# Reading a nanobody interface with FabG, change by change

The target was 3-oxoacyl-[acyl-carrier-protein] reductase FabG from a Moraxellaceae bacterium, possibly just one domain of it: MTKSMAREMARKNILVNAIAPGFIQTEMTDILPEEVKLEMLKNIPLQRFGSPNDIADAVEFLISDKASYITGQVLSVNGGFYM

The starting binder was a 126-residue nanobody: QVQLVESGGGLVQPGGSLRLSCAASGSLSDNSYMGWYRQAPGKQRELVAHISSAGRIVYADSVKGRFTISRDNAKNTVYLQMNSLKPEDTAVYYCNELVYDFSDGVIVVYRDDDSWGQGTQVTVSS

Here is the predicted structure of the unmutated complex.
């Protein structure tokens, strides 16, 4: 989906990328039992949940001039979860 | 499609202040960054400041501490308060909206490099 949309939009000078978040600390995750949180953390190499700021930082990079040759990509922001 | 109109530019002495406005013709996206950019003659357009719909703000180093970006969602307007203006701030100032979506657990980010308005001229004369 992201790659085919990126090809179509590149003709219009529109860059299209995606961010695939991992486990992000939210109000929903804050109410989970501590043993559940610890089990989730075992599968995250960085040993912490991400934050909304981690996602916002990735969005800001992808909209910046520093990402001007990047399109059709999916950036995983997940602390290494799916490695 | 939302149209953006910049205003508030003018001629000002060094050390002076101006407030730029970016008025949208319709509702701004809940998932967007609104940014102020500027382009001086013979230079590339550069980011001045941007603000997300959630209030997250970034400033260019050259304006940090002197400029303040704010967003009034009720008026569909973004402002740039420019204080302690320097001759180096002379440029045409543009605003733009960069929209992102949530879809199927994924955030899709779009960047359109061709949709800029006429801008508003700021001149700081020594």
């Amino acid at each position: 989906m992201t790659k085919s949309m990126a090809r179509e939009m590149a003709r219009k000078n529109i860059l299209v990328n995606a961010i695939a978040p991992g486990f992000i600390q939210t109000e929903m995750t804050d109410i989970l039992p501590e043993e559940v949180k610890l089990e989730m953390l075992k599968n995250i190499p960085l040993q912490r949940f991400g934050s909304p700021n981690d996602i916002a930082d990735a969005v800001e990079f992808l909209i910046s001039d520093k990402a001007s040759y990047i399109t059709g990509q999916v950036l995983s922001v997940n602390g290494g979860f799916y490695m | 499609q939302v149209q953006l109109v910049e205003s508030g530019g003018g001629l000002v002495q060094p050390g002076g202040s101006l407030r730029l406005s970016c008025a949208a013709s319709g509702s701004l996206s809940d998932n967007s960054y609104m940014g102020w950019y500027r382009q001086a003659p013979g230079k590339q357009r550069e980011l001045v400041a941007h603000i997300s719909s959630a209030g997250r703000i970034v400033y260019a180093d050259s304006v940090k501490g002197r400029f303040t970006i704010s967003r009034d969602n009720a008026k569909n307007t973004v402002y740039l308060q420019m204080n302690s203006l320097k001759p180096e701030d002379t440029a045409v100032y543009y605003c733009n909206e960069l929209v992102y979506d949530f879809s199927d657990g994924v955030i899709v980010v779009y960047r359109d490099d061709d949709s800029w308005g006429q801008g508003t001229q700021v001149t700081v004369s020594s």

The site combined a target strand around Ile14 to Ile19 with a helix spanning Asn53 to Ile63 and the adjoining loops. The binder's CDR3 paired with the strand through backbone hydrogen bonds, while CDR1 and CDR2 faced the helix. Numbering is sequential along each chain and follows no antibody scheme.

All structures and binding effects described here were computed, and none was measured.

## CDR3 along the target strand

Round 1 assessed p.Ile107Val, and the variant was predicted to bind more strongly than the starting design. Both residues made a backbone hydrogen bond with target Ile19, and binder Arg111 lost its packing against target Ser68, so the contacts did not explain the gain. The change was carried forward.

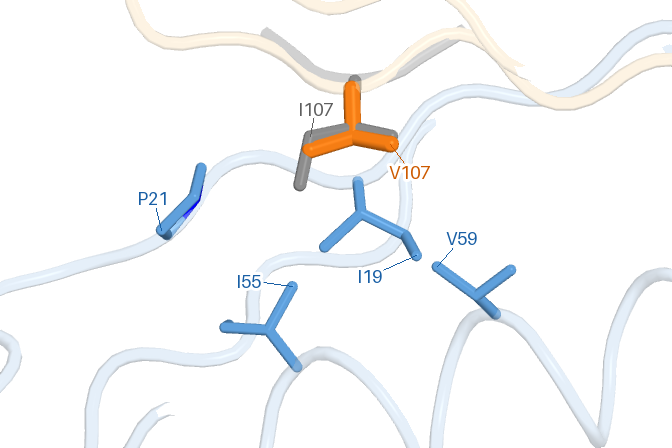
The p.Ile107Val change near target Ile19, Pro21, Ile55 and Val59, with the old side chain gray, the new one orange and target residues blue. Dashes in these pictures mark polar contacts in a single prediction; a bond that most other predictions lack is treated as absent in the text.

In round 2, p.Val108Thr boosted predicted binding and joined the running best. Like valine, threonine only grazed target Val16, Asn17 and Ala18, while binder Arg111 regained target Ser68. Threonine keeps the branched shape that favors strands but adds a hydroxyl, which may have suited a position so little covered by the target.

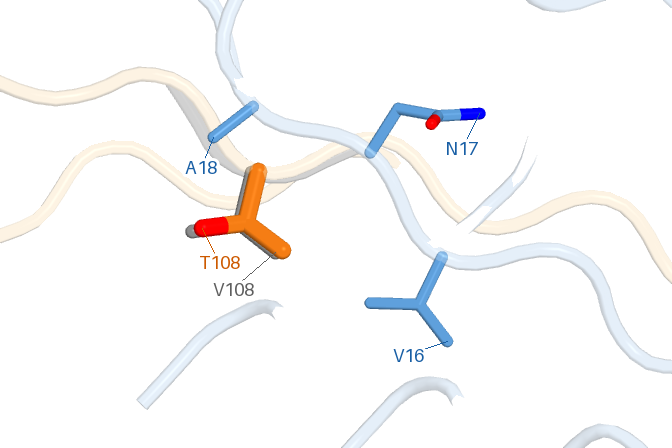
The p.Val108Thr change beside target Val16, Asn17 and Ala18.

## The helix face and the strand's end

For predicted binding, p.Arg56Val in round 3 was highly detrimental. In CDR2, Arg56 had rested against target Ala56 and formed salt bridges with Asp57 and Glu60. With valine, the binder could not be placed reliably, perhaps because those acids had lost their positive partner.

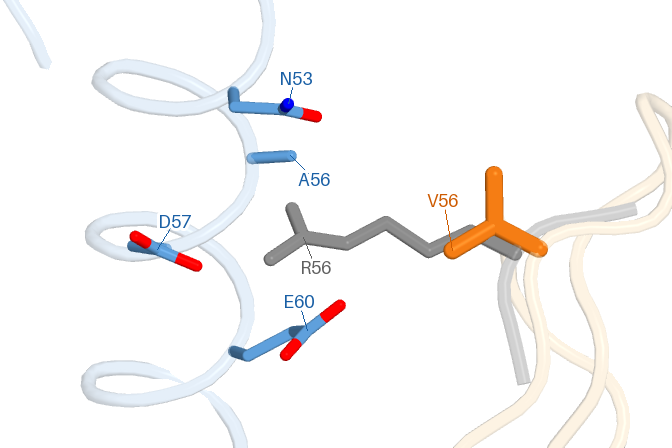
The p.Arg56Val variant laid onto the earlier pose, near target Asn53, Ala56, Asp57 and Glu60.

Round 4 gave reason to expect that p.Tyr100Val made binding much weaker. Tyr100 of CDR3 had merely brushed target Val59, yet the variant had no dependable binding arrangement. So faint a contact did not account for the loss.

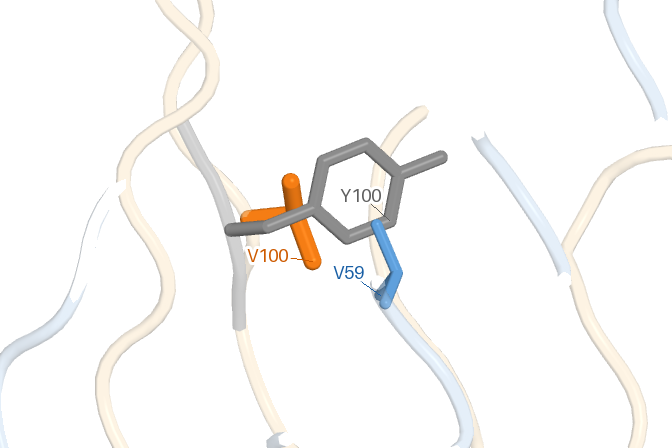
The p.Tyr100Val change near target Val59.

Round 5 assessed p.Arg56Trp; the variant was predicted to bind far less strongly than the running best. No convincing complex emerged. Tryptophan offered bulk but no charge for target Asp57 and Glu60, suggesting that size alone could not replace the arginine.

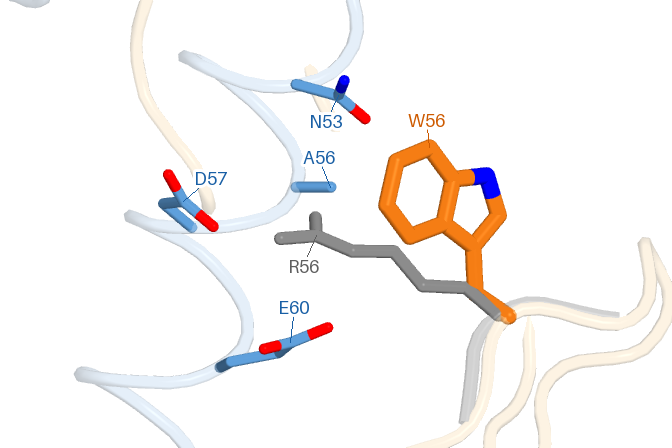
The p.Arg56Trp variant overlaid on the earlier pose, near target Asn53, Ala56, Asp57 and Glu60.

In round 6, p.Val106Met left predicted binding about the same and was not kept. The CDR3 valine had skimmed target Ala18, Ile19 and Pro21, whereas the longer methionine packed against Ala20 and Val74. Binder Tyr100 also settled onto target Val59, while binder Arg111 left target Ser68. The new packing brought no evident net benefit.

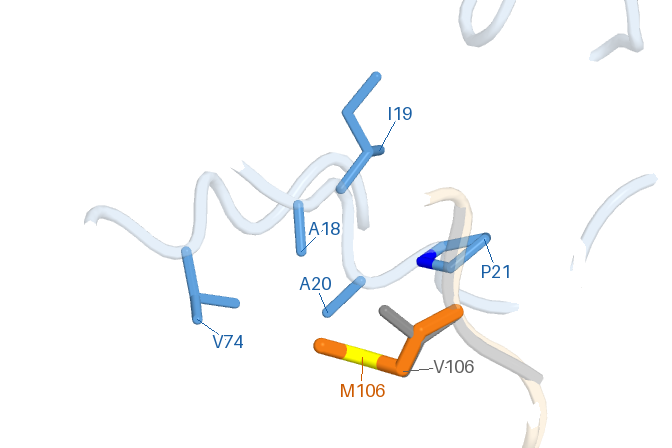
The p.Val106Met change among target Ala18, Ile19, Ala20, Pro21 and Val74.

As far as modelled binding went, p.Arg56Phe in round 7 was severely detrimental. The binder's placement again became uncertain. A nonpolar ring cannot form salt bridges, so losing those to target Asp57 and Glu60 remained the likely cause.

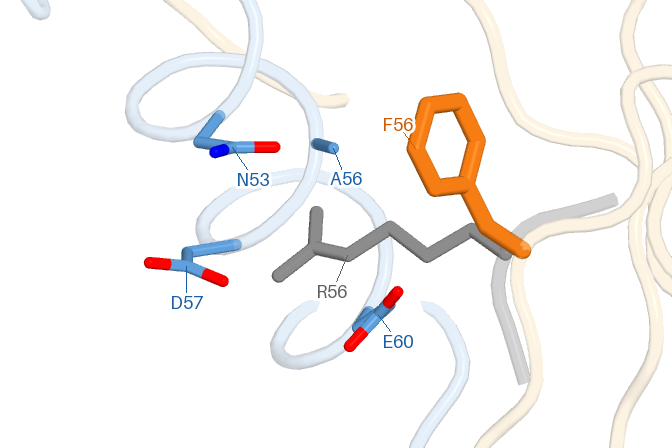
The p.Arg56Phe variant superposed on the earlier pose, near target Asn53, Ala56, Asp57 and Glu60.

## Around target Asn13 and Val59

Round 8 gave reason to expect that p.Asp113Leu made binding stronger. This CDR3 position kept its backbone hydrogen bond with target Asn13, and leucine added packing against Asn13 and Leu15. Binder Arg111 exchanged its contact with target Ser68 for a hydrogen bond to the backbone of target Ile63. A hydrophobic side chain plausibly suited Leu15 better than an acid had, and the change joined Val107 and Thr108 in the running best.

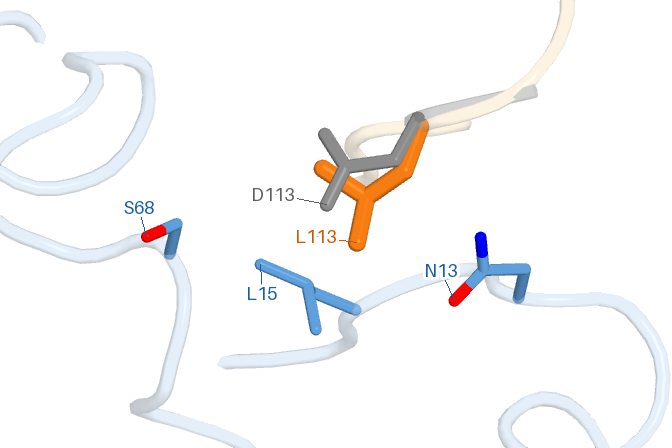
The p.Asp113Leu change beside target Asn13, Leu15 and Ser68.

Round 9 examined p.Tyr100Ile, and computed binding fell far below that of the running best. Isoleucine packed against target Val59 more closely than tyrosine had, but binder Tyr33 lost its hydrogen bond to target Glu60. Together with the valine result, this suggested that Tyr100 supported the surrounding loops in a way smaller, branched residues could not.

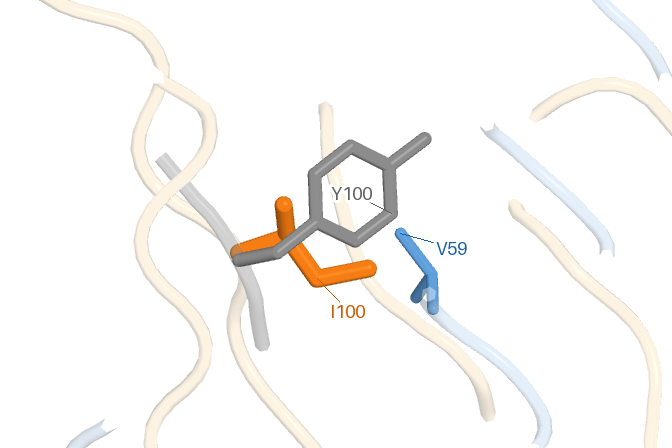
The p.Tyr100Ile change near target Val59.

In round 10, p.Tyr33Lys sharply reduced predicted binding. The CDR1 tyrosine had lain against target Val59, Glu60 and Ile63 and hydrogen-bonded to Glu60; lysine held no lasting contact. Binder His50 lost target Glu60, and binder Arg56 lost target Asn53 and Ala56. Framework residues Tyr37, Gln44 and Leu47 met the target instead, suggesting that the binder had shifted. A positive charge near an acid was apparently no substitute for the ring and its hydroxyl.

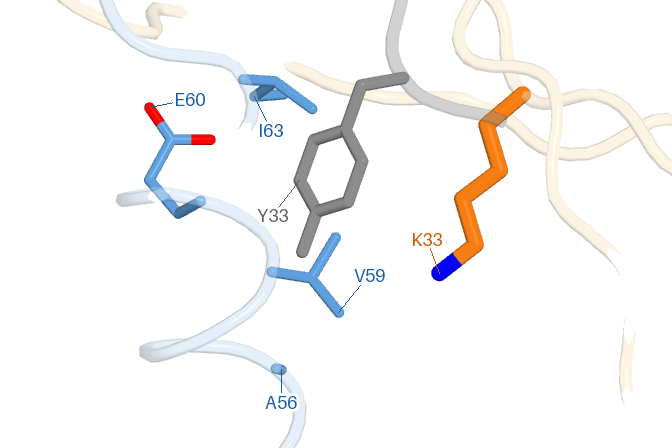
The p.Tyr33Lys change facing target Ala56, Val59, Glu60 and Ile63.

## CDR3 between strand and helix

For predicted binding, p.Asp112Ile in round 11 was detrimental. Both residues packed against target Ile14, leaving the decline unexplained by contacts. Replacing an acid with a hydrophobic residue had helped at binder position 113, but that lesson did not transfer next door.

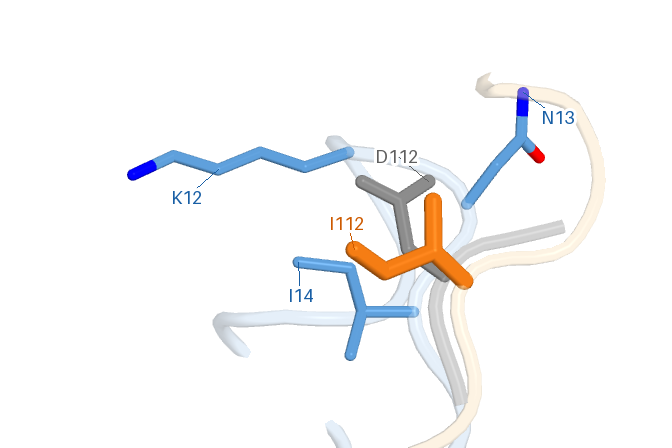
The p.Asp112Ile change beside target Lys12, Asn13 and Ile14.

In round 12, p.Arg111Ser was expected to make binding much weaker. Arginine had linked both parts of the site, packing against target Leu15 and Ile63, hydrogen-bonding to the backbone of Ile63 and Ser64, and forming a salt bridge with Asp65. Serine retained only the packing and backbone pairing with Leu15. Binder Tyr33 also lost target Glu60 and Ile63. Serine probably lacked the necessary reach and charge, and new contacts from binder Leu47 and Leu113 did not compensate.

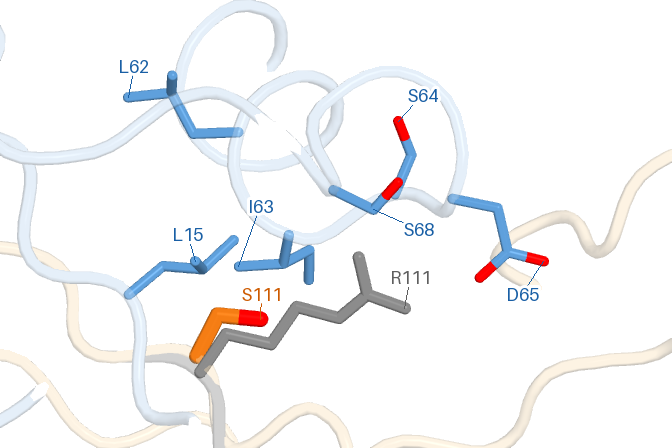
The p.Arg111Ser change among target Leu15, Ile63, Ser64 and Asp65.

Round 13 assessed p.Leu98Val; the variant was predicted to bind about as strongly as the running best. Either side chain packed against target Ile63, so this hydrophobic contact seemed to tolerate a shorter residue. The binder kept Leu98.

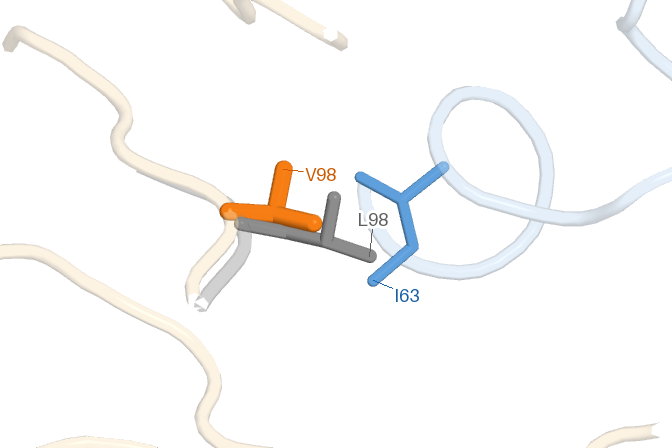
The p.Leu98Val change next to target Ile63.

In round 14, p.Val106Ile did not appreciably alter computed binding. Isoleucine rested against target Ala20, where valine had made only glancing contacts nearby. As with methionine, extra packing here brought no clear advantage, and Val106 stayed.

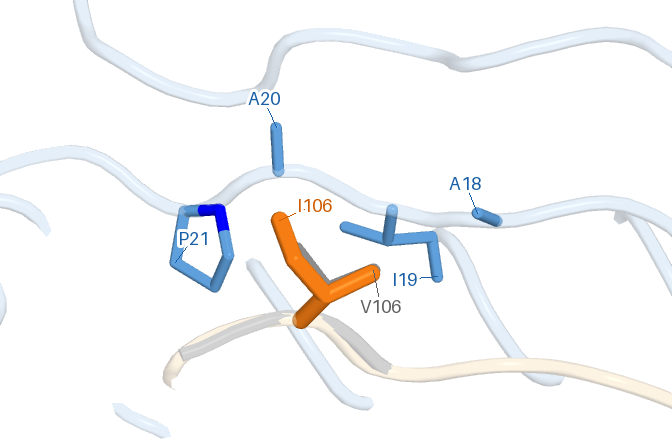
The p.Val106Ile change beside target Ala18, Ile19, Ala20 and Pro21.

## Polar contacts at target Glu60 and Asn13

As far as predicted binding went, p.Tyr33Phe in round 15 was strongly detrimental. Phenylalanine still lay against target Val59 and Ile63 but lost both the hydrogen bond and the packing with Glu60, which binder Val58 now touched. Because only a hydroxyl had been removed, the comparison pointed to that group as a major part of tyrosine's contribution.

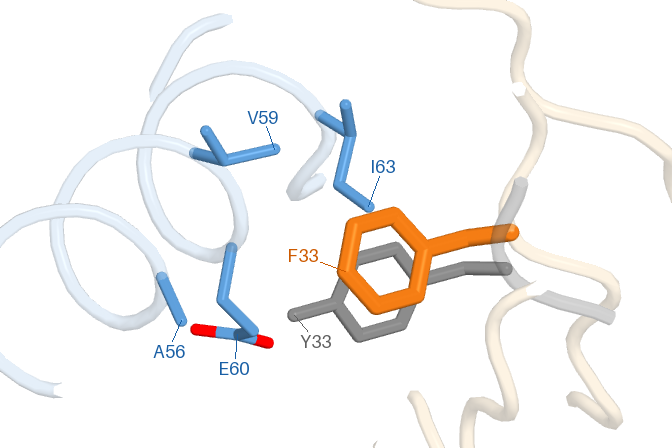
The p.Tyr33Phe change facing target Ala56, Val59, Glu60 and Ile63.

Round 16 gave reason to expect that p.Arg56Thr made binding far weaker. Arginine had hydrogen-bonded to target Asn53 and paired with Asp57 and Glu60, whereas threonine found no stable partner. Binder Tyr33 also lost target Val59 and Glu60, suggesting that the arginine helped hold CDR1 against the helix too.

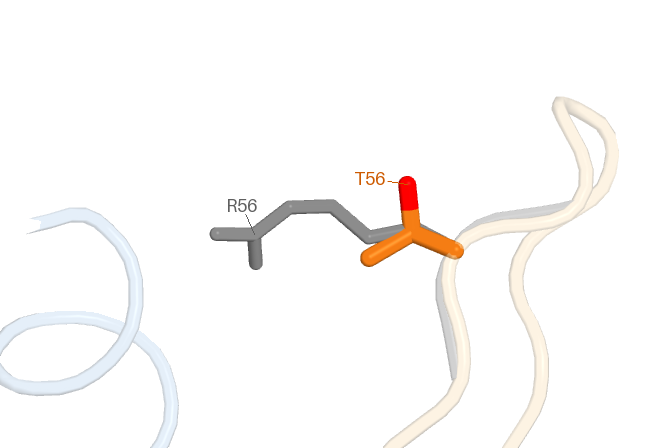
The p.Arg56Thr change, with the old binder laid onto the new pose and no target residue close enough to draw.

Round 17 examined p.Asp114Tyr, and the variant was predicted to bind far less strongly than the running best. The CDR3 aspartate had both packed against and hydrogen-bonded to target Asn13; tyrosine kept only the packing. The bulky ring probably could not place a polar group where the short carboxylate had.

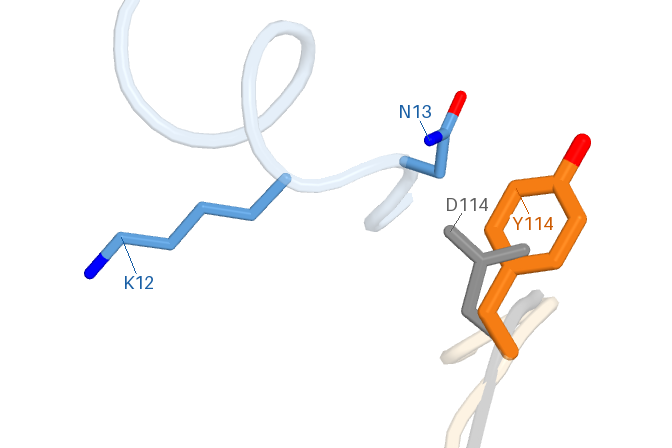
The p.Asp114Tyr change beside target Lys12 and Asn13.

## The whole interface

The overall best design carried p.Ile107Val/p.Val108Thr/p.Asp113Leu. It was predicted to bind far better than the starting nanobody, although confidence in its modelled interface was only moderate.

Its sequence was: QVQLVESGGGLVQPGGSLRLSCAASGSLSDNSYMGWYRQAPGKQRELVAHISSAGRIVYADSVKGRFTISRDNAKNTVYLQMNSLKPEDTAVYYCNELVYDFSDGVVTVYRDLDSWGQGTQVTVSS

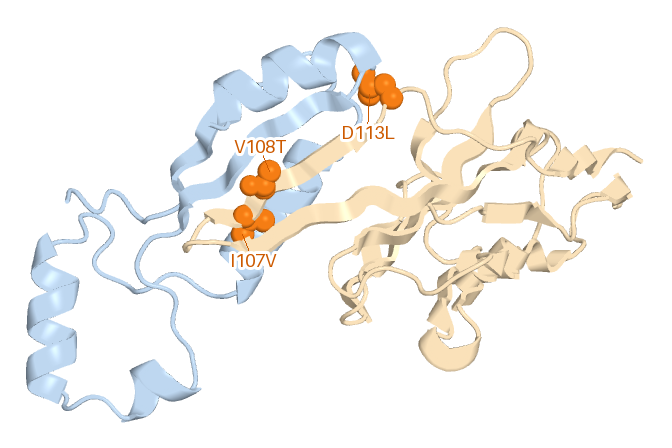
The whole final complex, with the target pale blue, the binder pale orange and the side chains that differ from the start as orange spheres.

The predictions favored a binder whose CDR3 backbone paired with the target strand while specific polar side chains held the helix and loops. Binder Arg56 and Arg111 supplied reach and positive charge, the former for target Asp57 and Glu60, the latter for Asp65. Binder Tyr33 offered a ring to target Val59 and Ile63 and a hydroxyl to Glu60, and binder Asp114 offered a short hydrogen-bonding group to target Asn13.

Along CDR3, the predictions favored valine at 107, threonine at 108 and hydrophobic leucine at 113, and were indifferent to the hydrophobic alternatives tried at 98 and 106. They argued against uncharged replacements for either arginine, losing the Tyr33 hydroxyl, putting bulkier residues in place of Asp112 or Asp114, and shrinking Tyr100, however little it appeared to touch the target.